# A nanobody against a CaMKII association-domain protein

## The target and its site

The target is a protein from Pseudomonadota annotated as containing a calcium/calmodulin-dependent protein kinase II (CaMKII) association domain.

Target sequence: MRYLTLIPFACALLASNVHAATSEPCHAASEKEIAGLFDRWNASLQTGNPAKVVANYASKSVLLPTLSNKPRLTADEKADYFVHFLEGKPVGSIDSRSIEVDCNSAVDAGLYTFKFADGKQVKARYTFTYKWSKGQWLITSHHSSAMPEKG

Its site combines helical residues, including P50, A51, V54 and a stretch from A75 to E87, with loop residues such as L67 to K70 and R72. All structures and binding effects described here are computed, and experiments might show otherwise.

Starting nanobody, numbered sequentially rather than by an antibody scheme: QVQLVESGGGLAKPGGSLRLSCVATGTNFIFGSMGWYRQAPGKDRELVAEITLMRNTKYADSVKGRFTISRDDAKNAVYLQMSDLKSEDTAVYYCNIRKPSSDYDPGDTDNYWGQGTRVTVSS

Backbone model:
């Protein structure tokens, strides 16, 4: 009597973790996530430190500020603008807003108001553009302009 | 009123080291550029080193690789570490602090100067 023992062949798949090279994945952000970037920028104003404000901006970015005719292209140029802006201890708030989110980019545009420590208020029109890079959103352009009409 | 107090000057031998310090009082903590200039006898005042708020640096060619500028914004201070000193480094060293105008313009800044600290390098 010959007993045939069937040994089940367990195919151990040695899975080499071959990950196909992929393009940088889309970071799908909500409008709430993009709205939070203004809160981050506004909170940085409360530090009183221009370098912390500039940290919100990508290394290749442009600031077109309300109170200066000169575009600010470098980190030092942006920091120089904020040296004076921060002296007034500004606190911003959004009056109206439109957000558009795309893969790894976003636009937040509208009206905001700054309240200063001396009690003055300034209302302006804004556009922030953002890029997702290396795990964070950074400002690629920031345009702020005065209100042209009295109402 | 802004006052700049320099220290750390003195006598050194060639190849030696000194560390200059400058502390600002009587103003807001945040400045734009901070730096050191020097004036040797019979010469015009010249830039030695400058450091911006974002920590970008500029050095005179004659001191590159030997001098290092740094700043400490918590102390309102700027420093010049001077190494491998040479006789041509003999001068009065002046602290300079620049605050940009409210409208950005490279030529439109407030300048603050210290009284100077003497550095003598002699064989």
């Amino acid at each position: 009597m010959r007993y045939l023992t069937l040994i089940p062949f367990a195919c151990a798949l040695l899975a080499s973790n071959v990950h196909a090279a992929t393009s940088e994945p889309c970071h799908a952000a909500s409008e709430k996530e993009i709205a939070g970037l203004f809160d981050r920028w506004n909170a940085s104003l409360q530090t009183g430190n221009p370098a912390k404000v500039v940290a919100n901006y990508a290394s290749k970015s442009v600031l077109l500020p309300t109170l200066s005719n000169k575009p600010r292209l470098t980190a030092d140029e942006k920091a120089d603008y904020f040296v004076h802006f921060l002296e007034g201890k500004p606190v911003g708030s959004i009056d109206s807003r439109s957000i558009e989110v795309d893969c790894n980019s976003a636009v937040d545009a509208g009206l905001y108001t700054f309240k200063f420590a001396d009690g003055k208020q300034v209302k302006a029109r804004y556009t922030f553009t953002y890029k997702w890079s290396k795990g964070q959103w950074l400002i690629t352009s920031h345009h702020s302009s005065a209100m042209p009409e009295k109402g | 009123q802004v006052q700049l107090v320099e220290s750390g000057g003195g006598l050194a031998k060639p190849g030696g080291s000194l560390r200059l310090s400058c502390v600002a009082t009587g103003t807001n903590f945040i400045f734009g550029s901070m730096g050191w200039y020097r004036q040797a006898p019979g010469k015009d005042r010249e830039l030695v080193a400058e450091i911006t708020l974002m920590r970008n640096t500029k050095y005179a060619d004659s001191v590159k690789g030997r001098f290092t500028i740094s700043r400490d914004d918590a102390k309102n201070a700027v420093y010049l570490q001077m190494s491998d000193l040479k006789s041509e480094d003999t001068a009065v060293y002046y602290c300079n602090i620049r605050k940009p105008s409210s409208d950005y313009d490279p030529g439109d800044t407030d300048n603050y100067w210290g009284q100077g600290t003497r550095v003598t390098v002699s064989s």

In the nanobody's CDR2, T52 and N56 hydrogen-bond to target D76, while L53 and M54 make nonpolar contacts. I30 in CDR1 rests on target P50. In CDR3, K99 pairs with target E87, and the backbones of P100 and S101 bond to target H84. Each variant is compared with the template, the best design up to that point, and all replacements are in the binder.

## CDR2 and its neighbouring loops

With N28Y+Y104E, predicted affinity is lower. In the template, N28 in CDR1 has no stable contact and Y104 in CDR3 only grazes target S68 and R72. The variant cannot be placed reliably, so contacts do not explain the result.

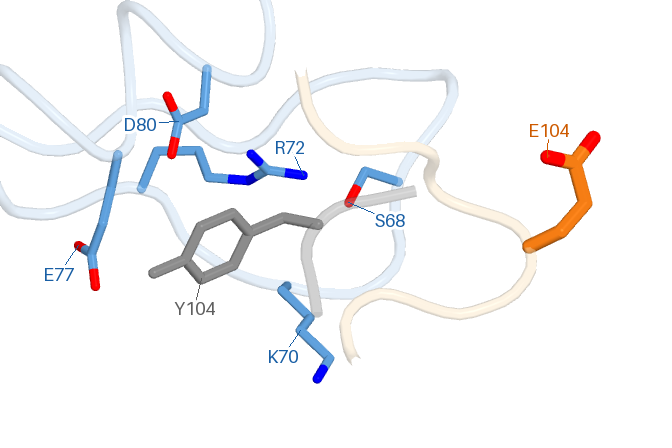
Y104E overlaid on the earlier pose near target S68, K70, R72, E77 and D80, with the old side chain gray, the new one orange and target residues blue. Throughout, dashed lines are the polar contacts of just the one model drawn; the description keeps to bonds found in a majority of the models.

T52A is predicted to weaken binding, and its docking is uncertain. Threonine both lies against target D76 and hydrogen-bonds to it. Alanine has no hydroxyl to offer the carboxylate, a likely reason for the loss.

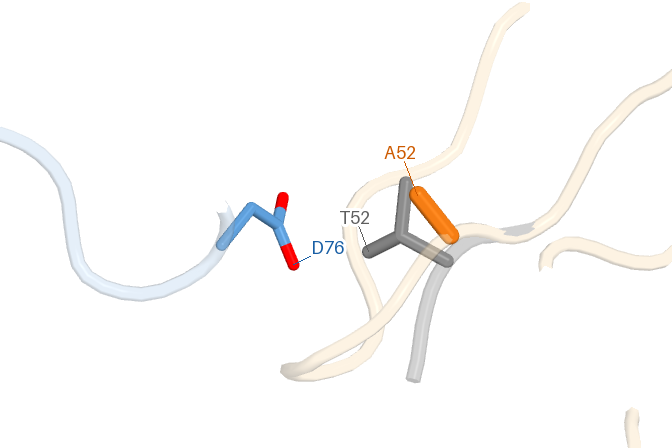
T52A superimposed on the earlier pose, beside target D76.

L53A+D108K also lowers predicted affinity, leaving no dependable pose. Alanine shortens the side chain that covers target P50, while the CDR3 charge reversal affects a residue without lasting contacts. Lost packing is plausible, but the two effects cannot be separated.

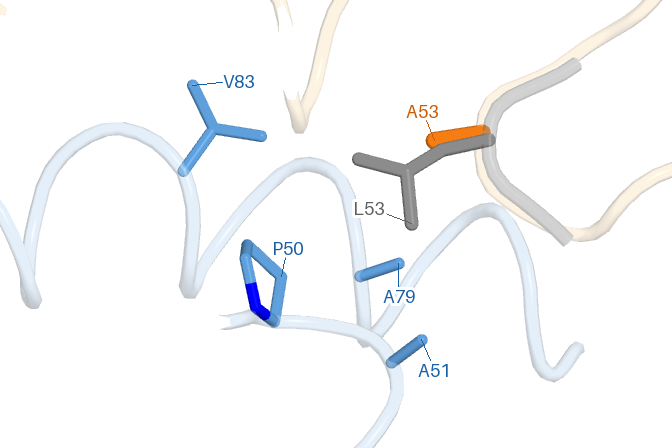
L53A overlaid on the earlier pose, with target P50, A51, A79 and V83.

For L53Y, predicted affinity falls and the placement is again doubtful. A rigid aromatic ring may not fit against target P50 as leucine does.

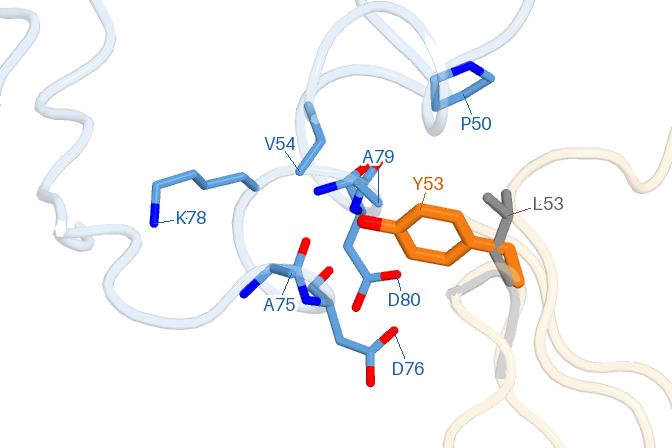
L53Y set on the earlier pose, near target P50, V54, D76 and A79.

M54K+K99E is predicted to weaken binding, with no trustworthy complex. Lysine introduces charge where methionine lies against target A51, V54, A75, D76 and A79. Glutamate puts an acid in place of the salt-bridge partner of target E87. Either could be costly.

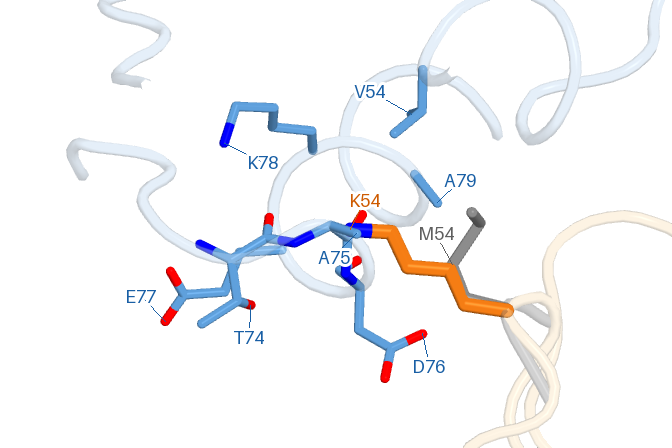
M54K superimposed on the earlier pose, near target V54, A75, D76 and A79.

Predicted affinity is lower for I30V+L53P, whose orientation is unresolved. Both original residues touch target P50. Valine has less reach, and proline may distort CDR2, although neither is tested alone.

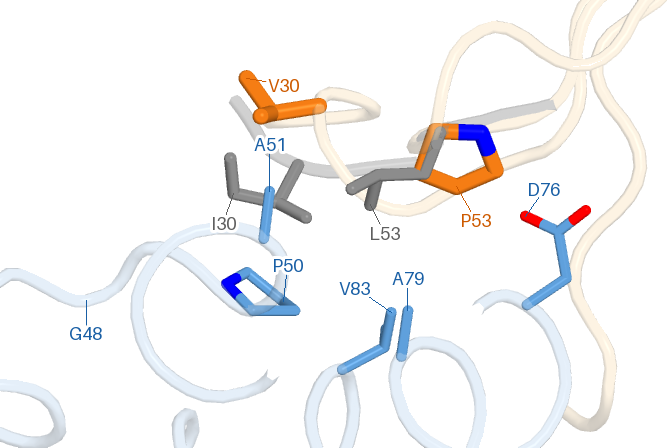
I30V+L53P overlaid on the earlier pose, around target P50, A51, A79 and V83.

T52R+D105E gives weaker predicted binding and no secure pose. Arginine could in principle pair with target D76, but may be too long for the space threonine occupies. D105 in CDR3 has no consistent contact in the template, and its share in the result is unknown.

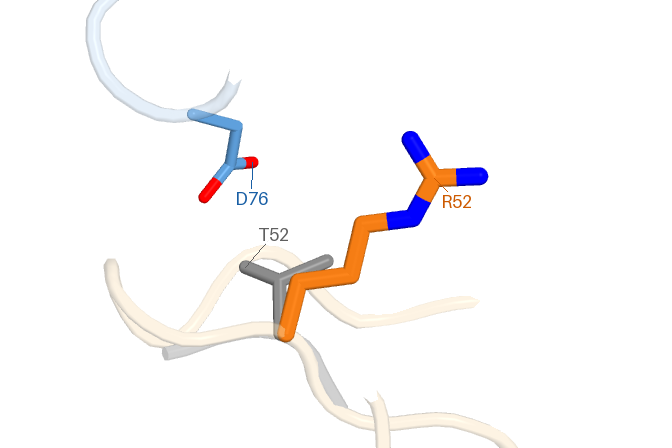
T52R set on the earlier pose, beside target D76.

## CDR3 and the helix from D76 to E87

S102E lowers predicted affinity, and the model does not settle on a pose. Serine only brushes target H84, so its contacts explain little. A larger, acidic side chain may be hard to accommodate here.

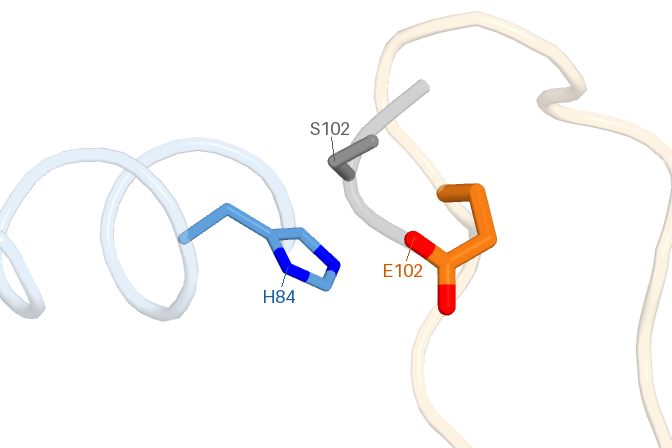
S102E beside target H84.

Back in CDR2, M54I is predicted to weaken binding, again with uncertain docking. Isoleucine remains hydrophobic but branches near the backbone. The patch around target A51, V54 and A79 may need methionine's longer, flexible chain, which sits on a backbone that also bonds to target D76.

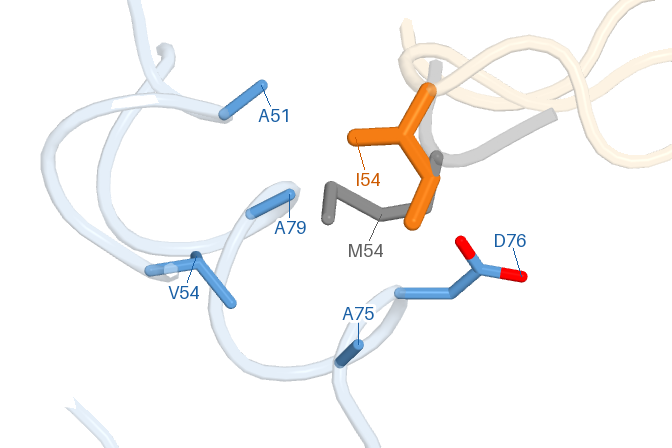
M54I with target A51, V54, A75, D76 and A79.

With D103P, predicted affinity is higher. Aspartate only skims target S68 and R72, whereas proline lies against target H84 and its backbone hydrogen-bonds to R72. The ring may hold CDR3 in a shape suited to both contacts. This variant becomes the template.

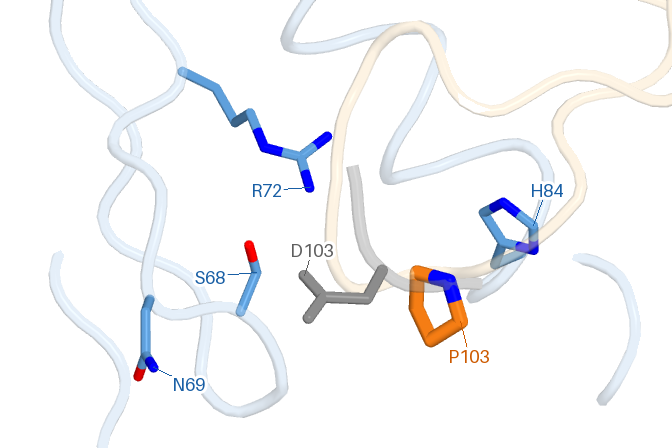
D103P with target S68, N69, R72 and H84.

I30Q+K99R is predicted to strengthen binding greatly. In the current template, I30 touches target P50 and V83, and glutamine keeps only the P50 contact. Arginine preserves the salt bridge to target E87 and adds a hydrogen bond to target H84, as its broad guanidinium group allows. That suggests a contribution from R99, but the gain belongs to the pair, and both are carried forward.

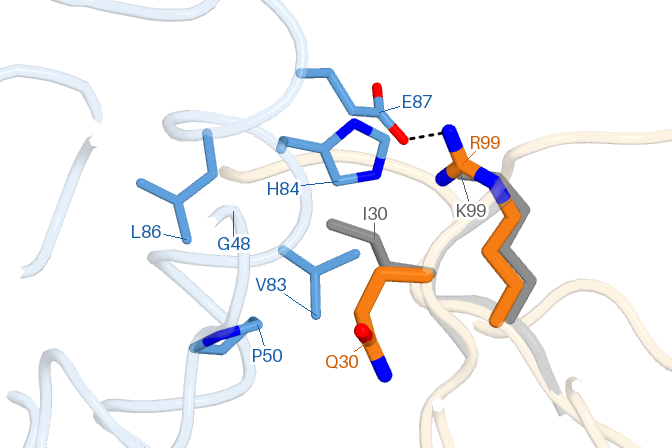
I30Q+K99R with target P50, V83, H84 and E87.

For S102N, predicted affinity is lower. The backbone of S102 now bonds to target H84, while asparagine makes only a glancing contact. Together with S102E, this suggests that a small side chain suits this part of the loop.

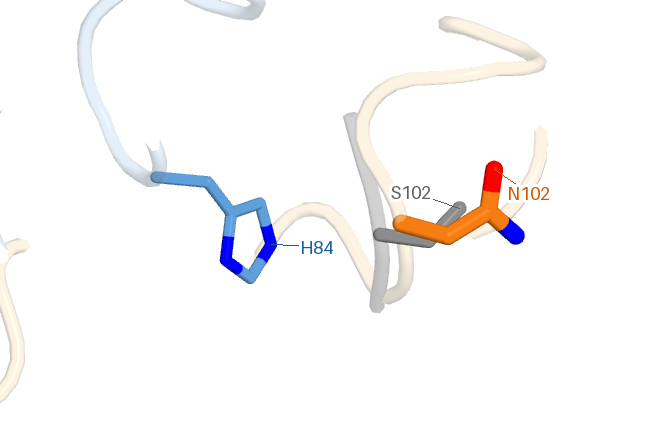
S102N beside target H84.

R99N lowers predicted affinity sharply. Short, neutral asparagine keeps neither the salt bridge to target E87 nor the bond to target H84. This single replacement supports the importance of a long, basic side chain here, though it does not compare arginine with lysine.

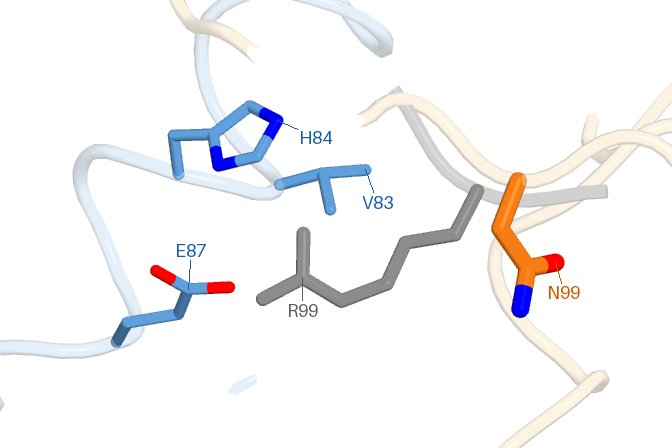
R99N with target V83, H84 and E87.

## The base of CDR3 and the P50 patch

R98K is predicted to strengthen binding, although neither residue makes a sustained target contact. Farther along CDR3, Y104 gains a backbone-to-backbone hydrogen bond with target N69, and D105 also bonds to N69, while S102 loses its bond to target H84. The effect is presumably indirect, through a shift of the loop. K98 joins the template.

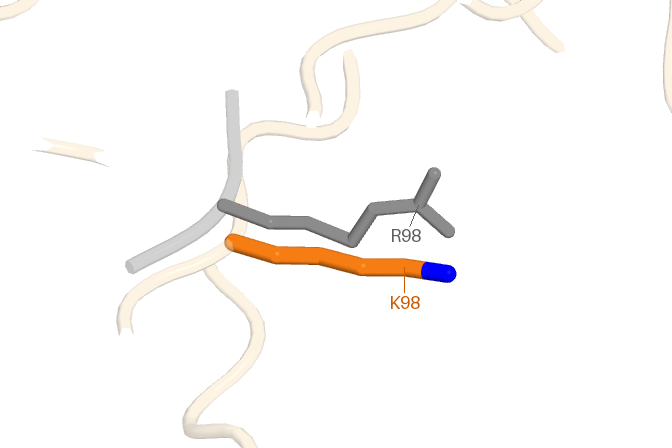
R98K, with no target residue close enough to be drawn.

With L53N, predicted affinity is far lower and no credible pose emerges. The template's leucine lies against target P50 and A79, and asparagine is similar in size but polar. Alongside the other replacements at 53, this points to a need for both leucine's shape and its hydrophobicity.

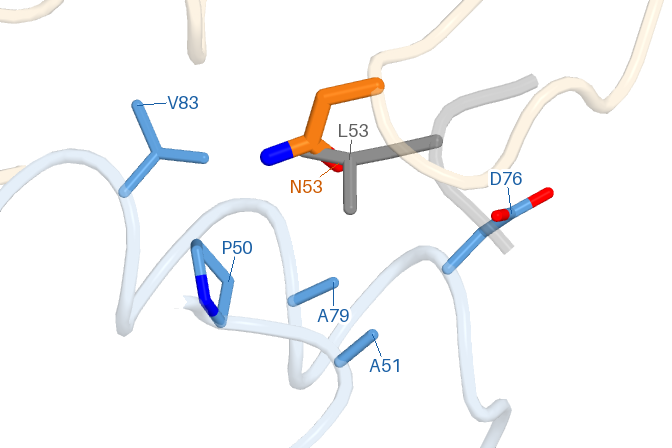
L53N with target P50, A51, D76, A79 and V83.

## The assembled interface

The best design carries I30Q+R98K+K99R+D103P. Its predicted affinity is far higher than that of the starting nanobody, and its interface is modelled with confidence.

Final sequence: QVQLVESGGGLAKPGGSLRLSCVATGTNFQFGSMGWYRQAPGKDRELVAEITLMRNTKYADSVKGRFTISRDDAKNAVYLQMSDLKSEDTAVYYCNIKRPSSPYDPGDTDNYWGQGTRVTVSS

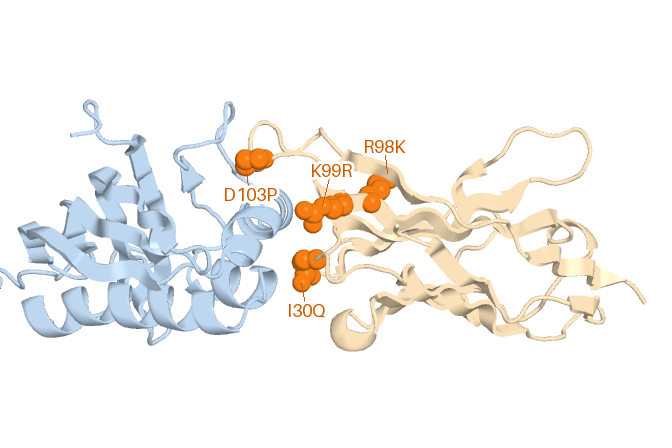
The whole final complex, with the target pale blue, the binder pale orange and side chains that differ from the start shown as orange spheres.

The predictions favor a CDR2 that combines hydrogen bonding with closely fitted nonpolar packing. Binder T52 and N56 supply small polar groups to target D76, L53 covers target P50 and A79, and flexible M54 spreads over target A51, V54, A75 and A79. Nearby, binder Q30 rests on target P50 and V83 in the final model, and its backbone bonds to target E87.

In CDR3, they favor a long, basic residue at 99, with arginine reaching target H84 and E87, and P100 lying against target D80 and V83. Serine is preferred at 102, proline at 103 and lysine at 98. In this arrangement, binder P103 packs against target L67 and Y81 and bonds through its backbone to R72, binder Y104 and D105 engage target N69, and binder P106 meets target K70, R72 and E77.

The clearest changes to avoid, according to the predictions, are loss of the hydroxyl at binder position 52, an aromatic or polar residue at 53, branching near the backbone at 54, a short neutral residue at 99 and a larger side chain at 102.